The binder covers a mostly helical surface of the Acetyl-coenzyme A synthetase N-terminal domain-containing protein, where aromatic and aliphatic side chains lie among acidic and basic ones. The binder is an antibody Fv, numbered sequentially along each chain. All structures and binding effects here are predicted by computation, not measured in a laboratory.

Target sequence: MASAKIEKGSEEWQVFMDYWQFIQKYYSPDNADSWWDEVVKSGESLINKYKGMEIEERARQLVLSHFAWLEITYRKEKSKK

Starting design: VH: QVQLVQSGAEVKKPGASVKVSCKASGYYIEVHPMNWMRQAPGQGLEWMGWIQALLSETKYADKFQGRVTFTLDTSISTAYMELSRLRSDDTAVYYCARDAFPLPIVLYWGQGTLVTVSS VL: DVVMTQSPLSLPVTLGQPASISCRSSQSLVDSDGDTWLHWYLQKPGQSPQLLIYKASNRFSGVPDRFSGSGSGTDFTLKISRVEAEDVGVYYCMQTFQEPPTFGQGTKLEIK

Co-folded model of the target and the binder:
């Protein structure tokens, strides 16, 4: 029977908490090449924390969603020149 | 460790098609664009295009438009390049190569796949 | 397409001596932020290319400090301060400023 809400302390709750911290830390591009390397490595580390668990795919989709948003934002800044 | 491992050498006749695989490990294949390059014997390098799952984008160099198809199977971390209507001047070593995210800087290359097209 | 022209195409060098390779583009590779989208690769005999220098002057991780890149606009130089036996191969410059990305013809470095 599926839960109708995300319970505190559950795997799903932990993934969303980690994701929140991740997007807060890497919200706006910092302008350095090393910043992008940090973003990718941090996102991959978040996903790997849940490797082999049922929630791994959700963690992966959340992280990929943020990478996509960052890339779109980066492209917009580059095109304004 | 990022690794790109390609399928083995192929010998084809003119008019046939070839599909080269590139299995990625050490990262999530969805994120970084995957480029395809080729190098004819004794010649320089030529860009064929790229594919990226993250933004559902694919680009083909004009020279190959209509003959080449790039695909990804993310469930097995594998990229594919299929080149159709082969001719003798398609004889080359074909490489998959990964970009930096989001910078267009090619960082890692597969070991190469020799495709020989002869009658 | 942006044409990339390398010189020399063949470069015999004595071990321990410096080497210099030139690359010229048919148009500027500098974007509005001042970044230069010119990269250098080494293809050792029987191997795939490997990145040496990105954005004209930045050494890639693990690349020895005897390799350096310089230049801006249309004229670029790769320098090796002391050539070693492991430096043998073909050097390519590559631009990624404008699609399609394009390569120079290659410079074959050999120990004489």
């Amino acid at each position: 029977m599926a839960s109708a809400k995300i319970e505190k302390g559950s795997e799903e709750w932990q993934v969303f908490m980690d994701y929140w911290q991740f997007i807060q830390k890497y919200y706006s591009p910092d302008n350095a090449d090393s910043w992008w390397d940090e973003v990718v490595k941090s996102g991959e580390s978040l996903i790997n924390k849940y490797k082999g668990m049922e929630i791994e795919e959700r963690a992966r989709q959340l992280v990929l969603s943020h990478f996509a948003w960052l890339e779109i934002t980066y492209r917009k800044e580059k095109s304004k020149k | 460790q990022v690794q790109l491992v390609q399928s083995g050498a192929e010998v084809k006749k003119p008019g046939a098609s070839v599909k080269v695989s590139c299995k990625a490990s050490g990262y999530y294949i969805e994120v970084h664009p995957m480029n395809w390059m080729r190098q004819a014997p004794g010649q320089g390098l030529e860009w064929m295009g790229w594919i990226q799952a993250l933004l559902s984008e694919t680009k083909y160099a004009d020279k190959f438009q209509g003959r080449v198809t790039f695909t990804l199977d993310t469930s097995i971390s594998t990229a594919y390049m299929e080149l159709s209507r082969l001719r003798s001047d398609d004889t080359a070593v074909y490489y998959c190569a990964r970009d930096a995210f989001p910078l267009p800087i090619v960082l890692y290359w597969g070991q190469g796949t020799l495709v020989t097209v002869s009658s | 397409d942006v044409v990339m022209t390398q010189s020399p195409l063949s470069l015999p060098v004595t071990l321990g001596q410096p080497a210099s390779i030139s690359c010229r583009s048919s148009q500027s590779l500098v974007d509005s932020d001042g970044d230069t989208w010119l990269h250098w690769y080494l293809q050792k005999p029987g191997q795939s290319p490997q990145l040496l220098i990105y954005k004209a002057s930045n050494r890639f991780s693990g690349v020895p400090d005897r390799f350096s890149g310089s230049g801006s606009g249309t004229d670029f130089t790769l320098k090796i301060s002391r050539v070693e036996a492991e430096d043998v191969g073909v050097y390519y410059c590559m631009q990624t400023f404008q699609e399609p990305p394009t390569f120079g013809q290659g410079t074959k470095l050999e120990i004489k």

At the start, heavy-chain CDR-H1 and CDR-H2 cover target residues including Leu64, Phe67 and Ala68, and form salt bridges with Arg60 and Arg75. CDR-H3 lies across the target's Trp36, Val40, Glu71 and Tyr74, while the light chain pairs charges with target Asp33, Lys78 and Lys81. Each round edits the reference, the best design so far, which is initially the starting design.

## Round 1: L103W and D35Q

Heavy-chain L103W with light-chain D35Q, compared with the reference, produces tighter predicted binding. In CDR-H3, Leu103 touches target Asp33 and Tyr74; the larger tryptophan also reaches Asn31 and Trp36 and hydrogen-bonds to Tyr74. In CDR-L1, Gln35 gives up a salt bridge to target Lys78. The broader contact plausibly explains the gain, though neither edit is tested alone. Both carry forward.

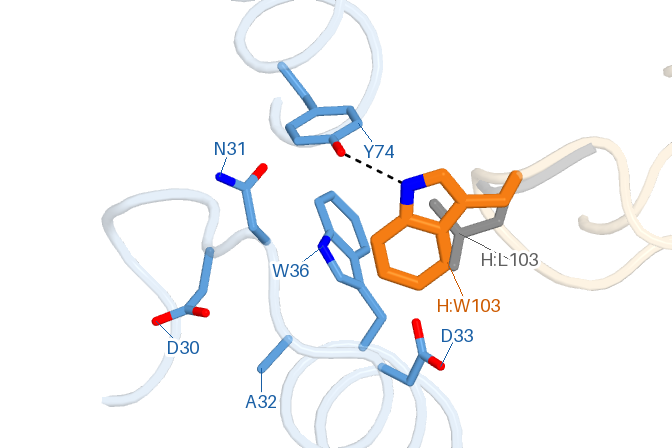
Heavy-chain L103W, old side chain gray and new orange, with target residues including Asn31, Asp33, Trp36 and Tyr74 in blue. Here and below, any dashes link polar atoms that lie close in one sampled model; a bond that most other predictions lack is treated as absent in the text.

## Round 2: W103R

The binder is modified through heavy-chain W103R, and its predicted affinity rises sharply. Arginine gives up target Asn31 and Tyr74 but stays against Trp36, forms salt bridges with Asp33 and Asp37, and hydrogen-bonds to the Asp33 backbone. A long, positive side chain appears to suit this acidic patch much better than aromatic bulk. This design becomes the reference.

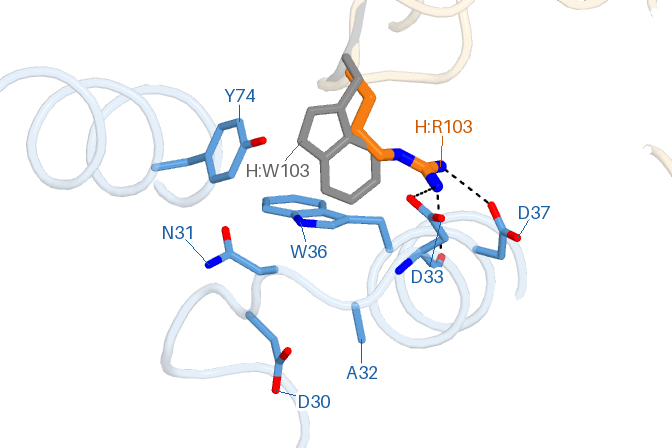
Heavy-chain W103R beside target Asp33, Trp36, Asp37 and Tyr74.

## Round 3: E30D and D33E

Per the model, heavy-chain E30D with light-chain D33E probably impairs recognition of the target. The shorter Asp30 in CDR-H1 still meets target Arg60 and Leu64. The longer Glu33 in CDR-L1 trades a hydrogen bond to target Asn31 and a salt bridge to Lys78 for pairing with Lys81. Charge is preserved, so reach may matter at one or both positions.

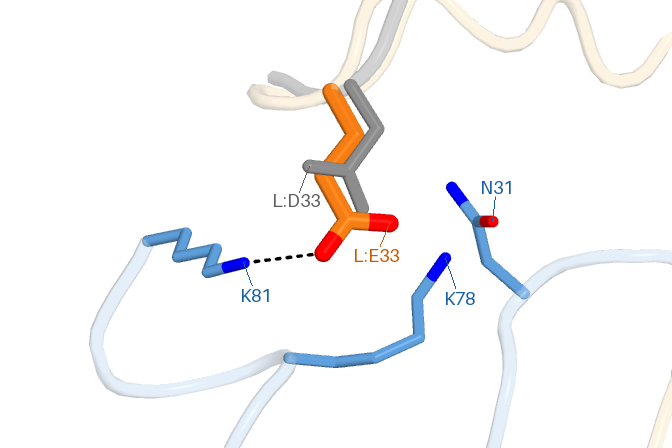
Light-chain D33E with target Asn31, Lys78 and Lys81.

## Round 4: F101Y and P102I

Predicted binding, given heavy-chain F101Y and P102I, stays about level. In CDR-H3, Tyr101 keeps the ring's contacts with target Trp36, Val40 and Glu71, and exchanges packing against Phe67 for hydrogen bonds to its backbone and to Glu71. Ile102 touches target Trp36, Glu71 and Tyr74, as proline does. The new polar bonds may only repay the cost of burying a hydroxyl. Neither edit is kept.

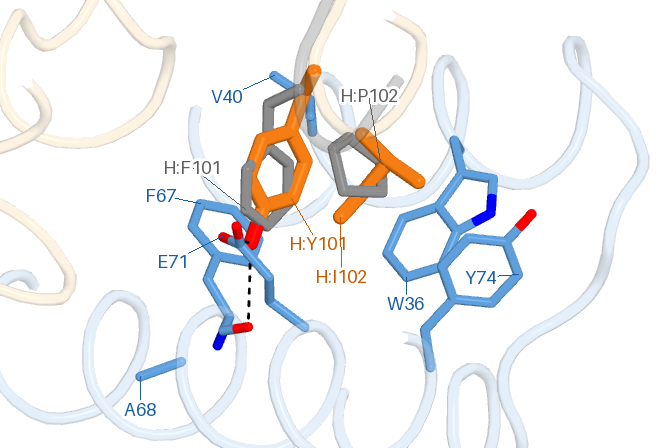
Heavy-chain F101Y and P102I among target Trp36, Val40, Phe67, Glu71 and Tyr74.

## Round 5: F101H and K55E

Against the reference, heavy-chain F101H with light-chain K55E produces much looser modelled binding. His101 hydrogen-bonds to target Glu71 but loses the hydrophobic Trp36, Val40 and Phe67. In CDR-L2, reversing the charge of Lys55 removes its salt bridge to target Asp33. Some CDR-H1 contacts also disappear. Either edit could account for much of the drop.

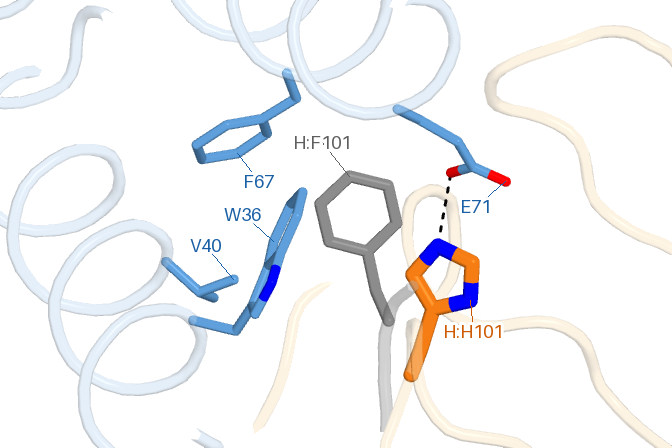
Heavy-chain F101H with target Trp36, Val40, Phe67 and Glu71.

## Round 6: K55W

Light-chain K55W modifies the binder, and its computed affinity falls. A hydrogen bond replaces the salt bridge to target Asp33, and a new contact between light-chain Trp37 and target Lys78 does not compensate. The aspartate seems to prefer a charged partner to a neutral donor.

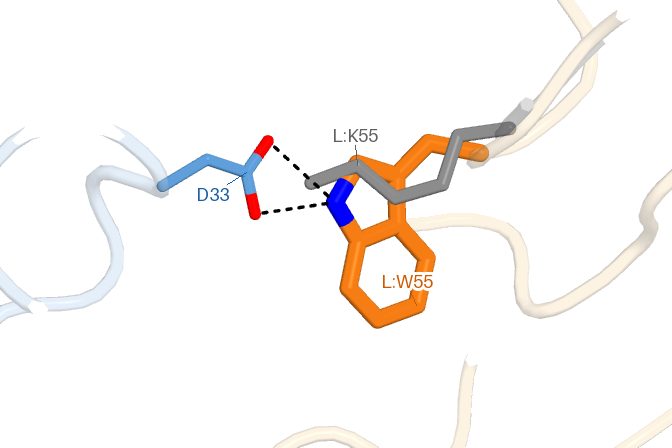
Light-chain K55W beside target Asp33.

## Round 7: L54H and Y54F

According to the model, heavy-chain L54H with light-chain Y54F probably weakens recognition. In CDR-H2, histidine keeps leucine's contacts with target Leu64, Phe67 and Ala68 and adds a hydrogen bond to Glu71. Light-chain position 54 only grazes target Asp33 with either ring. A polar residue on a hydrophobic patch is a plausible cost, but the edits are not separated.

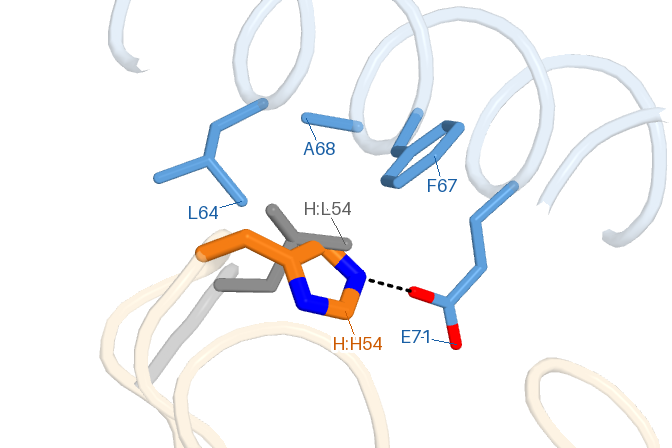
Heavy-chain L54H with target Leu64, Phe67, Ala68 and Glu71.

## Round 8: K55Y

Given light-chain K55Y, predicted binding drops steeply. Tyrosine rests against target Asp33 and hydrogen-bonds to it, but supplies no salt bridge. Heavy-chain Arg103 also loses contact with target Trp36, and heavy-chain His32 with target Val40. As with tryptophan, a neutral ring appears to be a poor substitute for the positive charge.

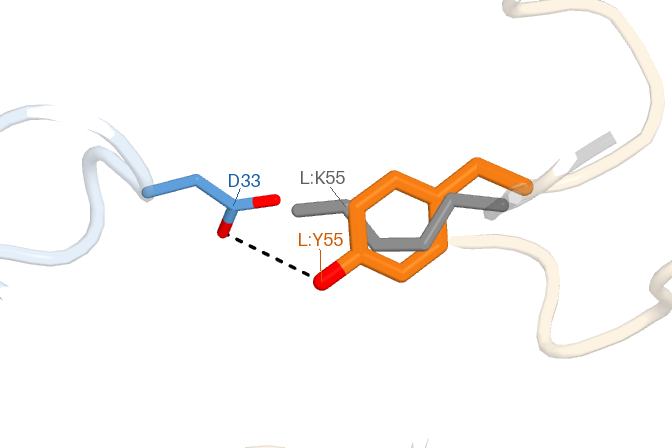
Light-chain K55Y next to target Asp33.

## Round 9: V31I and Q52Y

Heavy-chain V31I and Q52Y produce looser predicted binding than the reference. In CDR-H1, Ile31 adds target Glu44 and Leu64 to valine's contact with Phe67. In CDR-H2, Tyr52 hydrogen-bonds to target Glu71, as glutamine does, and also leans against it. These added contacts do not explain the decline.

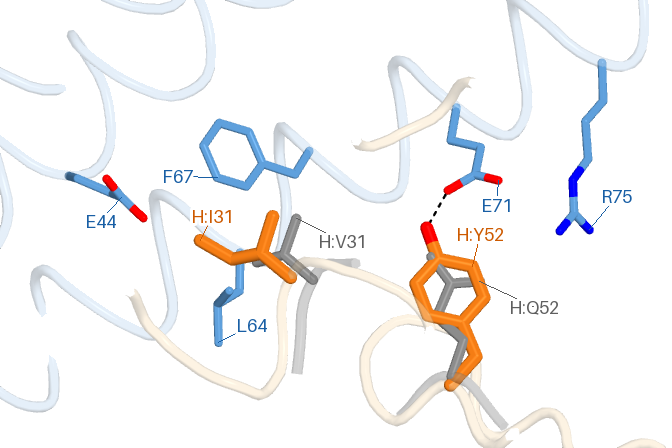
Heavy-chain V31I and Q52Y with target Glu44, Leu64, Phe67, Glu71 and Arg75.

## Round 10: Y28L and S32D

The binder takes on heavy-chain Y28L and light-chain S32D, and its expected affinity holds roughly steady. In CDR-H1, Leu28 keeps target Glu44 but loses Ile47, Arg60 and the hydrogen bond to Asn48. In CDR-L1, Asp32 touches target Lys81 as serine does. The tyrosine's extra contacts may be worth little, unless the edits offset each other. The reference stands.

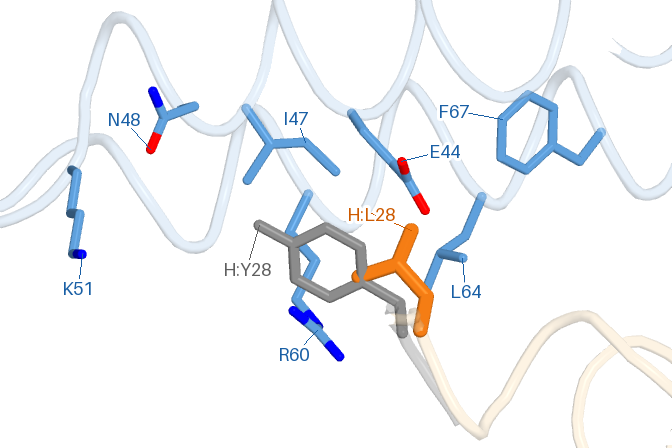
Heavy-chain Y28L near target Glu44, Ile47, Asn48 and Arg60.

## Round 11: K55R

Per the model, light-chain K55R probably leaves recognition intact. Arginine preserves the salt bridge to target Asp33, while light-chain Gln35 gains contacts with target Asn31 and Lys78 to no clear benefit. Either positive side chain seems to serve, and the reference keeps lysine.

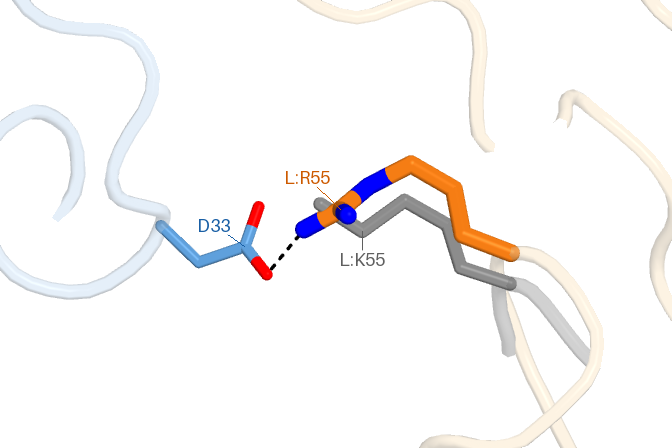
Light-chain K55R with target Asp33.

## Round 12: Q52L

Modelled binding, given heavy-chain Q52L, drops. Leucine cannot make glutamine's hydrogen bond to target Glu71 and only brushes that residue and Arg75. Heavy-chain Glu30 also slips off target Leu64. This charged stretch of helix appears to favor a polar partner at heavy-chain position 52.

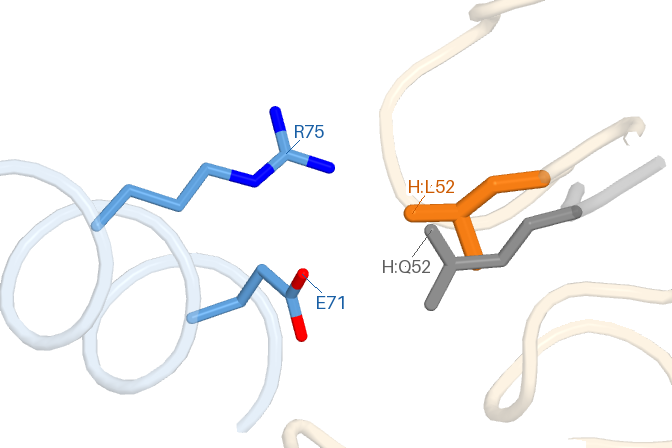
Heavy-chain Q52L near target Glu71 and Arg75.

## Round 13: R103L

Heavy-chain R103L, compared with the reference, produces far looser predicted binding. Leucine, the starting residue, still touches target Asp33, but the salt bridges to Asp33 and Asp37, the backbone hydrogen bond and the Trp36 contact all go. This supports charge pairing as a main source of arginine's advantage.

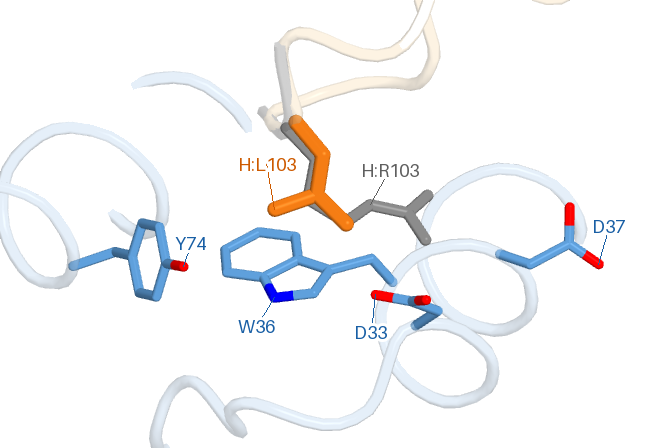
Heavy-chain R103L with target Asp33, Trp36, Asp37 and Tyr74.

## Round 14: P102L

Through heavy-chain P102L the binder is modified, and its computed affinity falls sharply. Leucine meets target Trp36, Glu71 and Tyr74 just as proline does. However, heavy-chain Phe101 loses contact with target Glu71, and heavy-chain Glu57 now lies close to that like charge. Since isoleucine is tolerated alongside F101Y, leucine's particular shape, more than its size, may disturb its neighbors.

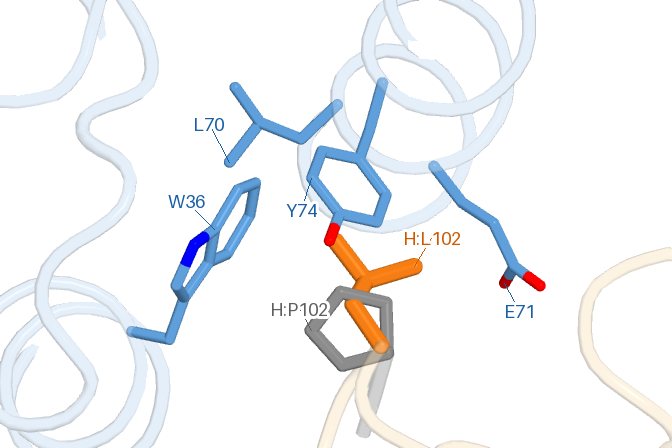
Heavy-chain P102L among target Trp36, Leu70, Glu71 and Tyr74.

## Round 15: E30Q and K55G

In the model, heavy-chain E30Q with light-chain K55G probably impairs recognition severely. Gln30 stays against target Leu64 but loses the salt bridge to Arg60, and Gly55 has no side chain to pair with target Asp33. The lost charge pairs are the likely cause, though their shares are unknown.

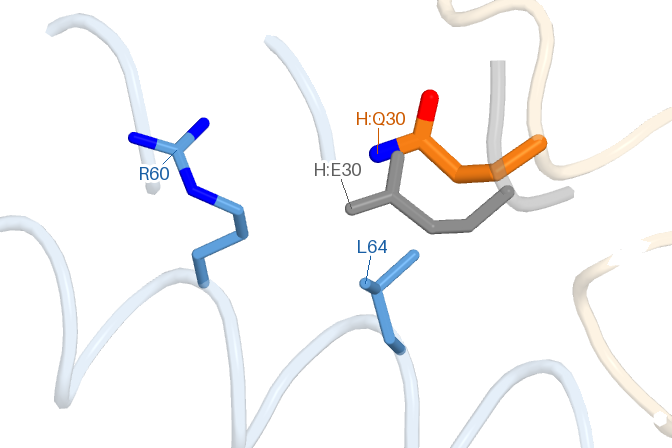
Heavy-chain E30Q beside target Arg60 and Leu64.

## Round 16: P102A and L107E

Given heavy-chain P102A and L107E, predicted binding rises. Ala102 keeps target Trp36 and Glu71 but lets go of Tyr74. Also in CDR-H3, Leu107 has no lasting target contact, whereas Glu107 sits near the like charge of target Asp37. Light-chain Gln35 and Tyr54 settle against target Asn31 and Asp33, respectively. The contacts do not clearly explain the gain, and neither edit can be credited alone. Both are kept.

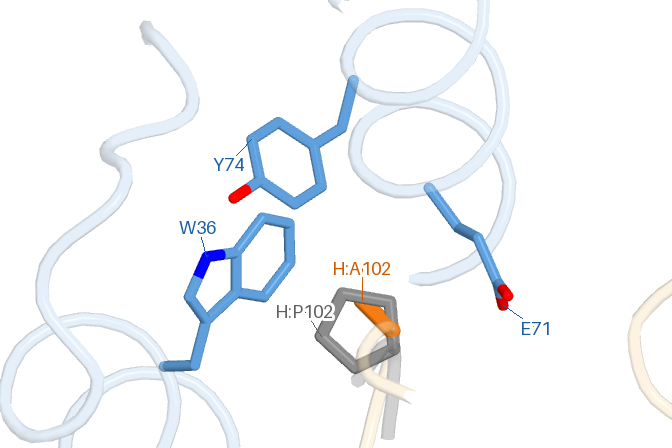
Heavy-chain P102A with target Trp36, Glu71 and Tyr74.

## The resulting design

The best design overall comes from round 16 and is predicted to bind far better than the start. It carries heavy-chain P102A, L103R and L107E, and light-chain D35Q.

Final design: VH: QVQLVQSGAEVKKPGASVKVSCKASGYYIEVHPMNWMRQAPGQGLEWMGWIQALLSETKYADKFQGRVTFTLDTSISTAYMELSRLRSDDTAVYYCARDAFARPIVEYWGQGTLVTVSS VL: DVVMTQSPLSLPVTLGQPASISCRSSQSLVDSDGQTWLHWYLQKPGQSPQLLIYKASNRFSGVPDRFSGSGSGTDFTLKISRVEAEDVGVYYCMQTFQEPPTFGQGTKLEIK

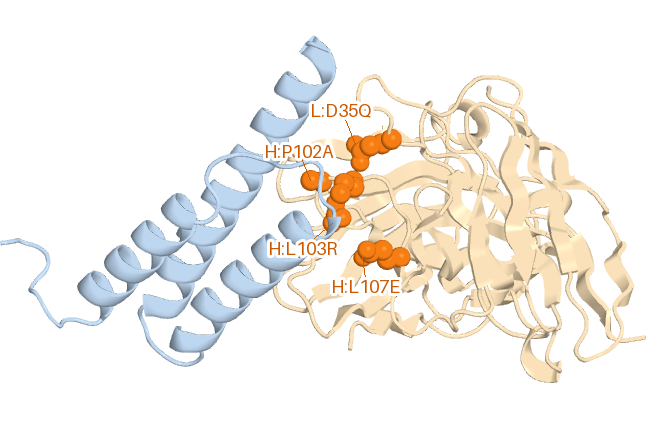
The whole final complex, with the target pale blue, the binder pale orange and side chains that differ from the start as orange spheres.

## What the target wants

The predictions most clearly favor positive charge facing the target's acidic patch: arginine at heavy-chain 103 for target Asp33 and Asp37, and lysine or arginine at light-chain 55 for target Asp33. Every neutral or acidic alternative tried at these positions fares worse.

On the hydrophobic surface, they favor phenylalanine or tyrosine at heavy-chain 101, over target Trp36 and Val40, and leucine at heavy-chain 54, over target Leu64, Phe67 and Ala68. Nearby, they favor keeping heavy-chain Glu30 opposite target Arg60 and light-chain Asp33 opposite target Lys78. These preferences rest on paired edits, whereas a single edit supports heavy-chain Gln52 as the hydrogen-bonding partner of target Glu71. Heavy-chain 102 does best as alanine, tested only together with Glu107.

The predictions argue against leucine at heavy-chain 52 or 102 and, less certainly, histidine on the hydrophobic surface. Above all, they argue against trading the salt bridges at the acidic patch for neutral hydrogen bonds or added bulk.